The starting design was a nanobody modelled against a mostly helical face of an acyl carrier protein from Barnesiella. Its CDR3 lay across a hydrophobic patch, while CDR1 and CDR2 met a neighbouring run of glutamates.

Target sequence: MEENRFVQLVAGMLYRTDRDSVTPETRYKGLKEWNFLFEVSLAMMLEEEYHVEVTPEDFSSTGTLDELFRRVCAPRLVNKD

Starting nanobody: DVQLVESGGGLVQPGGSLRLSCAASGFTSSLKIMGWFRQAPGKEREFIGAITVRRGSTYYAISERGRFTISRDNSKNTLYLQMNSLRPEDTAVYYCAAVDRYFFGLEIAELYAYWGQGTLVTVSS

Predicted starting complex, target first:
Amino acid sequence: MEENRFVQLVAGMLYRTDRDSVTPETRYKGLKEWNFLFEVSLAMMLEEEYHVEVTPEDFSSTGTLDELFRRVCAPRLVNKD
Amino acid sequence: DVQLVESGGGLVQPGGSLRLSCAASGFTSSLKIMGWFRQAPGKEREFIGAITVRRGSTYYAISERGRFTISRDNSKNTLYLQMNSLRPEDTAVYYCAAVDRYFFGLEIAELYAYWGQGTLVTVSS
Repeated sequence: MEENRFVQLVAGMLYRTDRDSVTPETRYKGLKEWNFLFEVSLAMMLEEEYHVEVTPEDFSSTGTLDELFRRVCAPRLVNKD
Repeated sequence: DVQLVESGGGLVQPGGSLRLSCAASGFTSSLKIMGWFRQAPGKEREFIGAITVRRGSTYYAISERGRFTISRDNSKNTLYLQMNSLRPEDTAVYYCAAVDRYFFGLEIAELYAYWGQGTLVTVSS
């Protein structure tokens, strides 16, 4: 549920990639939209929607959307309860 | 529906400063990203920078070289562009843009849903 919402938010940010092709296992650095500004856009969304601080290490340490979610979003969702 | 109205343009001497405003009205609660673009005569529209609506995180195009600052007043739903050390090549129509979603490609004008009419900035002696 929580991870599916995250994956859907990322999918909604796409304009070159079929949104239905995006899954938790998607390697986000392999998306057609990926460039050096991809991290900026993704960090903006994460900070705005999940109220987290995102670092370059968060991106360098992860490859899939699932890994990114578990590193950055999942701890904050528990704390909001 | 969202309406955007830019103001603050005008004639300014090289080296001068100018602050542009963009007042947002209507259903602004759904907005996620706002940005500034400009279009010089005979050129394509150029991205200046963007800001997130709630947290105010900013991103600037590499070419702006630190002379421009984007800010937002949440209580007034107003976006600002502070321009310093202006040069003749900054002469352009400046546009405010907004959108109710996040997207990859902050520099891509066609991904923004709402646009103001533009305000002219002329930098000349």

Numbering is sequential along each chain, rather than following an antibody scheme. The patch included target Met13, Leu37, Met44 and Met45, and the acidic run comprised target Glu47, Glu48 and Glu49. All structures were predicted, and binding outcomes were computed from them, not measured.

## Trial 1: Position 102

The CDR3 mutation p.Tyr102Asp weakened predicted binding. The tyrosine had rested against target Met13, Met45, Glu48 and Glu49, hydrogen bonding to the last. No reliable pose emerged for the variant, but aspartate probably sacrificed that packing while bringing negative charge toward the glutamates.

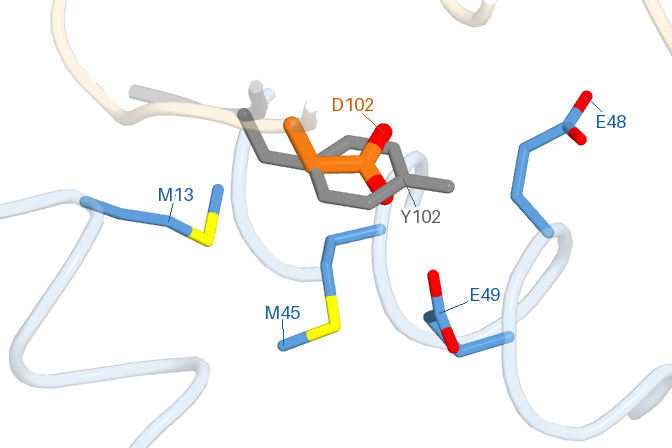
The p.Tyr102Asp site, with the old side chain in gray, the new in orange, and target Met13, Met45, Glu48 and Glu49 in blue. Here and below, any dashes link polar atoms that lie close in one sampled model; a bond that most other predictions lack is treated as absent in the text.

## Trial 2: Positions 55 and 106

Together, p.Arg55Gln and p.Leu106His underperformed in silico. Binder Arg55 had contacted target Glu47 and bonded through its backbone to Glu48, while binder Leu106 had covered target Met44. The variant could not be placed confidently. Losing a positive charge, making a hydrophobic contact more polar, or both could have been responsible.

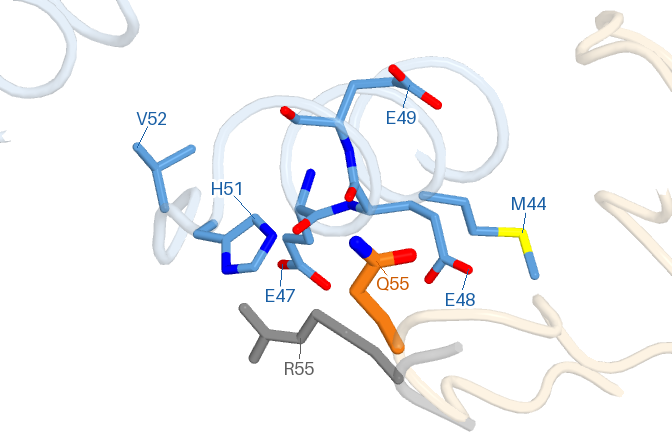
The p.Arg55Gln mutation, overlaid on the baseline pose near target Glu47, Glu48 and His51.

## Trial 3: Position 106

Predicted affinity fell with p.Leu106Arg alone. Again there was no dependable pose, although a charged side chain was plausibly a poorer partner than leucine for the nonpolar target Met44.

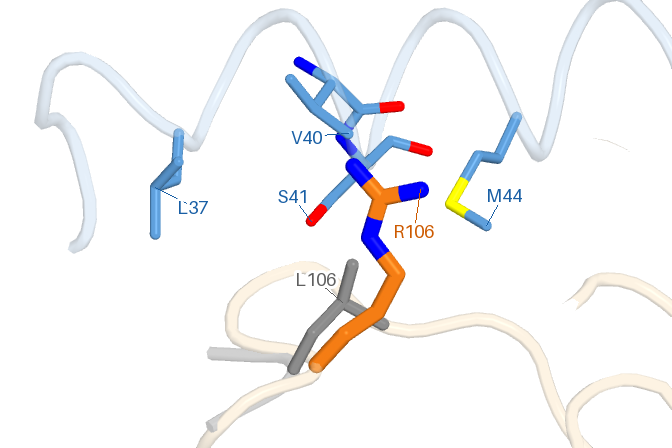
The p.Leu106Arg mutation, overlaid on the baseline pose beside target Leu37, Val40, Ser41 and Met44.

## Trial 4: Positions 52 and 104

The pair p.Thr52Ile and p.Phe104Ile was predicted to be deleterious. Binder Thr52 had hydrogen bonded to target Glu48, and binder Phe104 had nestled among target residues including Met13, Phe38 and Leu42. Isoleucine offers neither a hydroxyl nor a ring, but with two mutations and an uncertain pose, the cause remained unresolved.

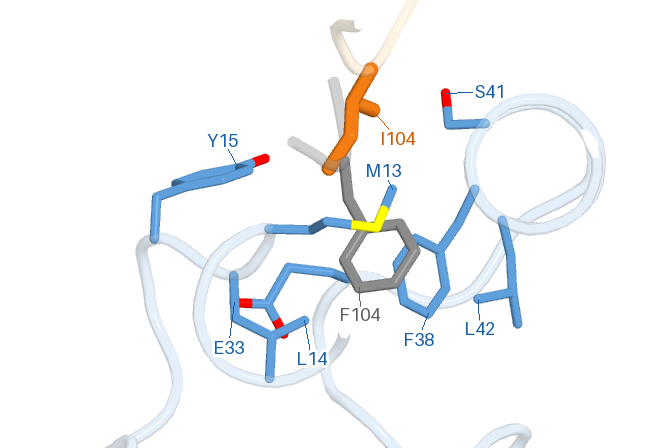
The p.Phe104Ile site with target Met13, Leu14, Phe38 and Leu42.

## Trial 5: Position 55

With p.Arg55Lys, predicted binding was unchanged. Lysine kept the backbone hydrogen bond to target Glu48 and leaned on that residue instead of Glu47. Either positive side chain apparently suited this acidic edge, and arginine stayed.

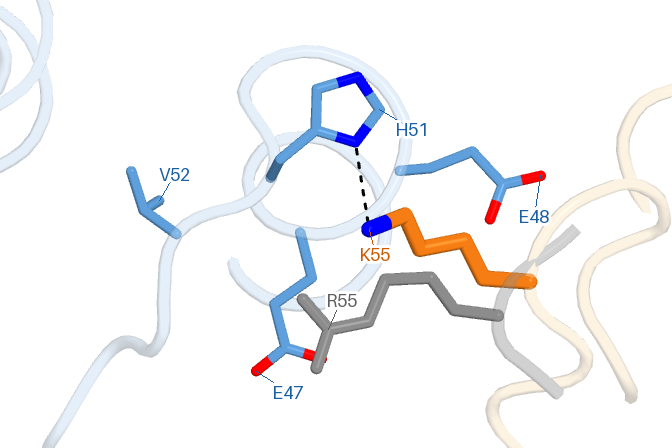
The p.Arg55Lys site beside target Glu47, Glu48 and His51.

## Trial 6: Position 53

The CDR2 mutation p.Val53Lys was predicted to be neutral and was not kept. Both residues only grazed target Glu48, suggesting that a positive charge gained little from mere proximity to an acid.

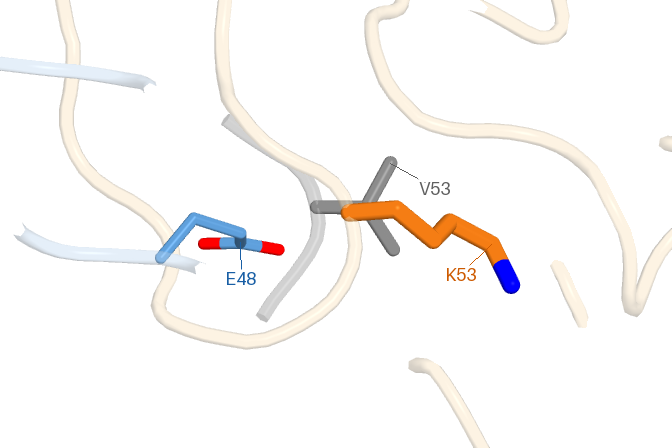
The p.Val53Lys site with target Glu48.

## Trial 7: Position 103

Predicted affinity rose with p.Phe103Ile, which entered the baseline. Phenylalanine had made only glancing contact with target Met13 and Ser41, whereas isoleucine formed a backbone hydrogen bond to Ser41. The smaller, branched side chain may have let the main chain settle closer.

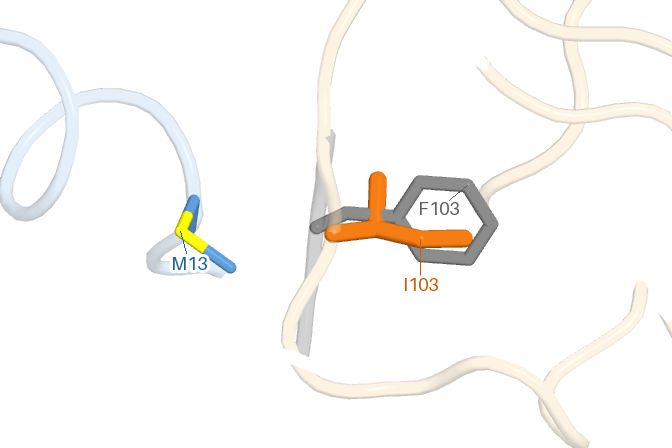
The p.Phe103Ile site with target Met13.

## Trial 8: Position 32

In CDR1, p.Lys32Arg left predicted affinity level. Arginine preserved the salt bridge to target Glu49, and binder Arg54 gained one to the same residue. That extra pairing brought no evident advantage, so lysine remained.

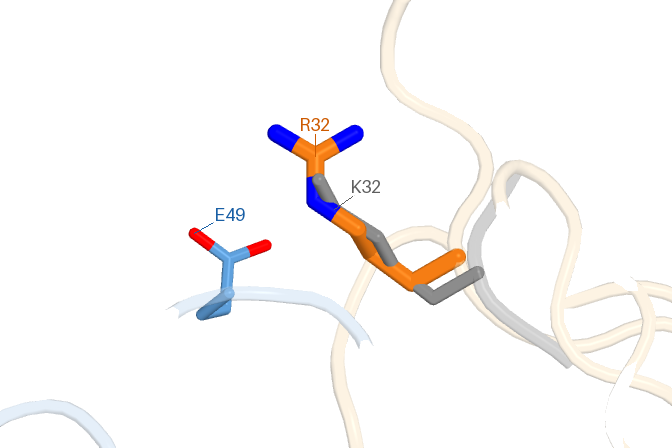
The p.Lys32Arg site with target Glu49.

## Trial 9: Position 33

The p.Ile33Leu variant matched the baseline in silico and was set aside. Isoleucine had no persistent target contact, and leucine merely brushed target Met44, consistent with a peripheral position.

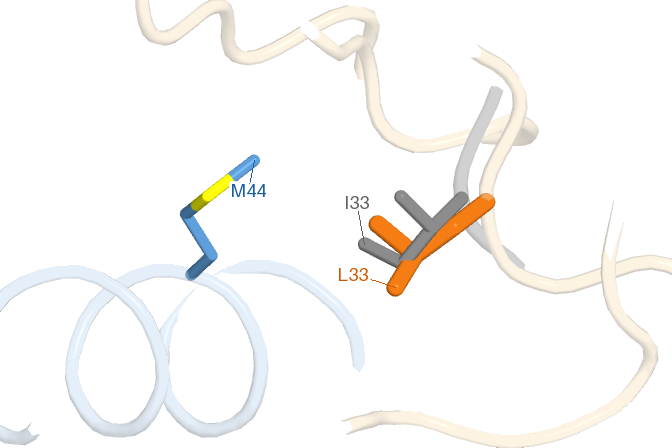
The p.Ile33Leu site with target Met44.

## Trial 10: Position 105

Predicted binding was stronger with p.Gly105Asn, and the mutation was carried forward. Glycine had scarcely reached target Tyr15, while asparagine supplied a side chain that lay against target Leu37.

Contacts also shifted elsewhere. Binder Thr52 gained packing and binder Val53 a backbone hydrogen bond, both with target Glu48. Binder Arg55 moved its packing from target Glu47 to His51, and binder Phe104 stopped packing against target Val10 and Met13. The benefit may therefore have reflected a broader reseating of the loops.

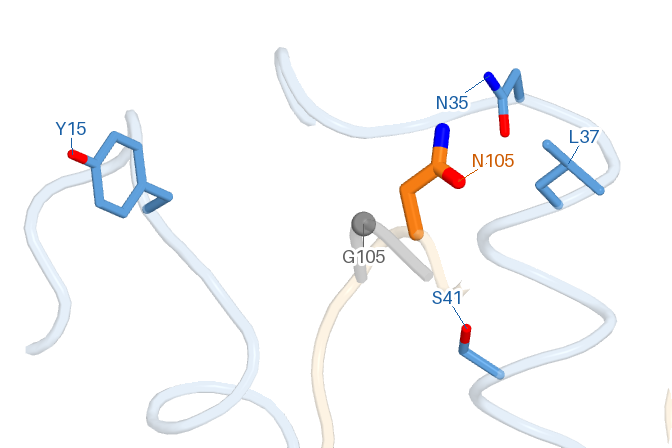
The p.Gly105Asn site among target Tyr15, Asn35, Leu37 and Ser41.

## Trial 11: Positions 57 and 99

Combining p.Ser57Gly with p.Val99Thr left predicted binding unchanged, and neither was retained. Binder positions 57 and 55 lost hydrogen bonds to target Glu47, perhaps offset by new contact between binder Tyr59 and target Met44. Binder position 99 made no lasting target contact in either form.

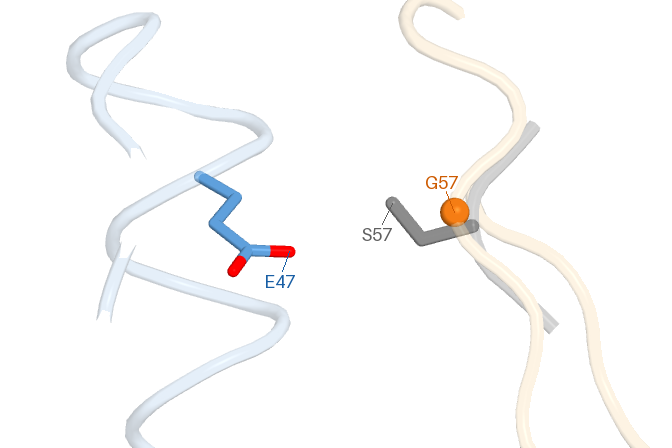
The p.Ser57Gly site with target Glu47.

## Trial 12: Position 104

Adding a hydroxyl through p.Phe104Tyr was predicted to be neutral. Both rings lay against target Tyr15, Glu33 and Phe38, and both backbones bonded to target Met13 and Ser41. Binder Tyr59 gained contact with target Met44, but the hydroxyl apparently added little, and the baseline stood.

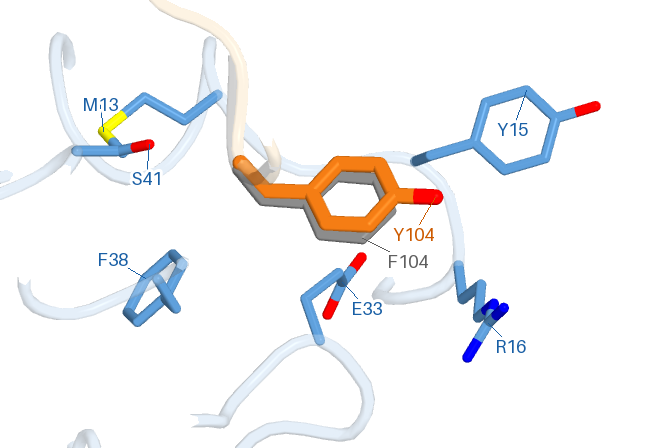
The p.Phe104Tyr site among target Met13, Tyr15, Glu33, Phe38 and Ser41.

## Trial 13: Position 59

Predicted affinity held steady with p.Tyr59Phe, which was not adopted. Phenylalanine maintained the contacts with target Leu37 and Val40 and added Met44. On this nonpolar surface, the hydroxyl seemed dispensable.

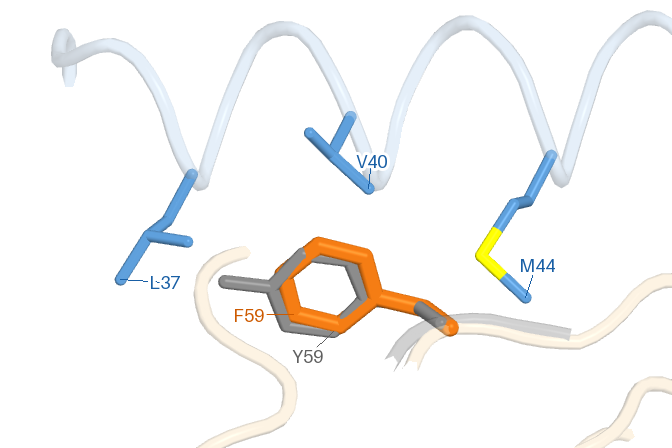
The p.Tyr59Phe site beside target Leu37, Val40 and Met44.

## Trial 14: Positions 56 and 104

With p.Gly56His and p.Phe104Gly, predicted binding was greatly improved, and both joined the baseline. Histidine, like the glycine before it, only skimmed target Glu48. Binder position 104 lost its ring contacts and its bond to target Ser41 but kept the backbone pairing with target Met13. Meanwhile, binder Asn105 and Ile108 gained contact with target Tyr15.

Removing the ring may have freed CDR3 to close around that tyrosine, although this trial could not apportion credit between the mutations.

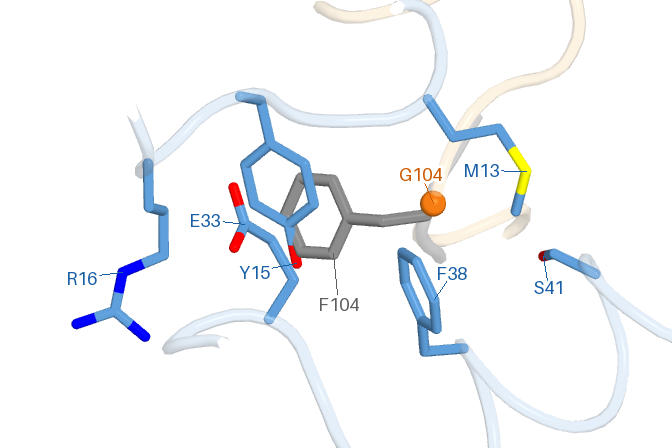
The p.Phe104Gly site among target Met13, Tyr15, Glu33, Phe38 and Ser41.

## Trial 15: Positions 57 and 104

The variant carrying p.Ser57Ile and p.Gly104Phe underperformed the baseline in silico and was dropped. Isoleucine pressed against target Met44 and Glu47, which serine had hardly reached, and phenylalanine recovered its contacts with target Tyr15, Glu33 and Phe38. However, packing was lost between binder Asn105 and target Tyr15, and between binder Arg54 and target Glu48. Binder Arg55 traded its hydrogen bond to the backbone of target Glu47 for one to His51.

This fitted the idea that a ring at position 104 hindered its neighbours, though the isoleucine could also have contributed.

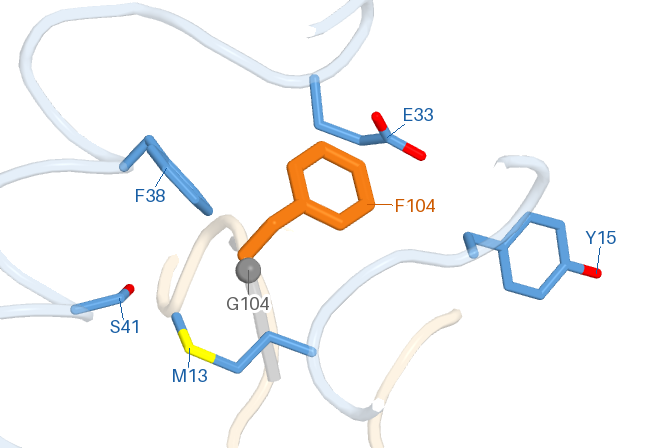
The p.Gly104Phe site among target Met13, Tyr15, Glu33, Phe38 and Ser41.

## Trial 16: Position 58

Predicted binding was unchanged by p.Thr58Val, so threonine stayed. Its marginal contact with target Met44 disappeared with valine and had presumably contributed little.

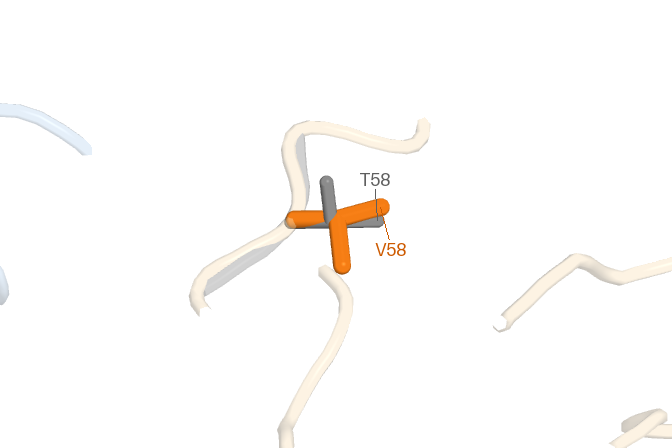
The p.Thr58Val site, with no target residue near enough to be drawn.

## What the predictions favored

The best design came from trial 14 and carried p.Gly56His, p.Phe103Ile, p.Phe104Gly and p.Gly105Asn. Its interface was modelled with confidence, and its predicted binding was far stronger than that of the start.

Final nanobody: DVQLVESGGGLVQPGGSLRLSCAASGFTSSLKIMGWFRQAPGKEREFIGAITVRRHSTYYAISERGRFTISRDNSKNTLYLQMNSLRPEDTAVYYCAAVDRYIGNLEIAELYAYWGQGTLVTVSS

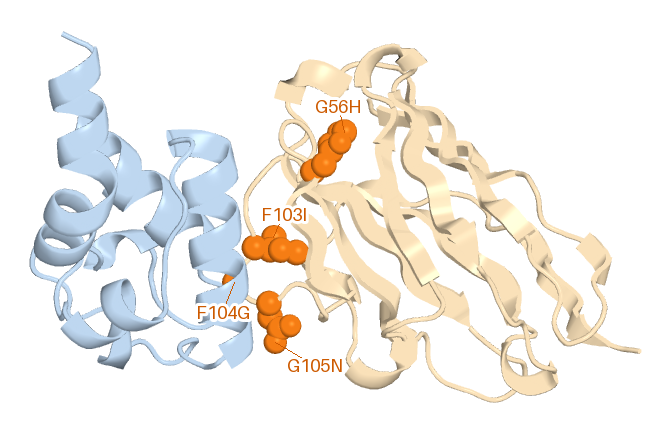
The final complex, with the target in pale blue, the binder in pale orange, and side chains differing from the start as orange spheres.

Opposite the target's Glu47 to Glu49, the predictions favored positive charges and hydrogen bond donors, supplied by binder Lys32, Thr52, Arg54 and Arg55. Lysine and arginine served equally at positions 32 and 55. Binder Tyr102 joined the acidic and hydrophobic regions, contacting target Met13 and Met45 while bonding to Glu49. The nonpolar surface of target Leu37, Val40 and Met44 suited an aromatic ring at binder position 59 and leucine at 106.

In the middle of CDR3, the preferred arrangement was Ile103 and Gly104, making backbone bonds to target Ser41 and Met13 respectively. Binder Asn105, Ile108 and Leu111 then gathered around target Tyr15. The advantage of binder Gly104 was seen only alongside His56, so the two were best kept together.

The predictions argued against aspartate at binder position 102, arginine at 106 and, less certainly, restoring a ring at 104. They favored loops that fitted the surface as a whole over a single side chain with extensive contacts.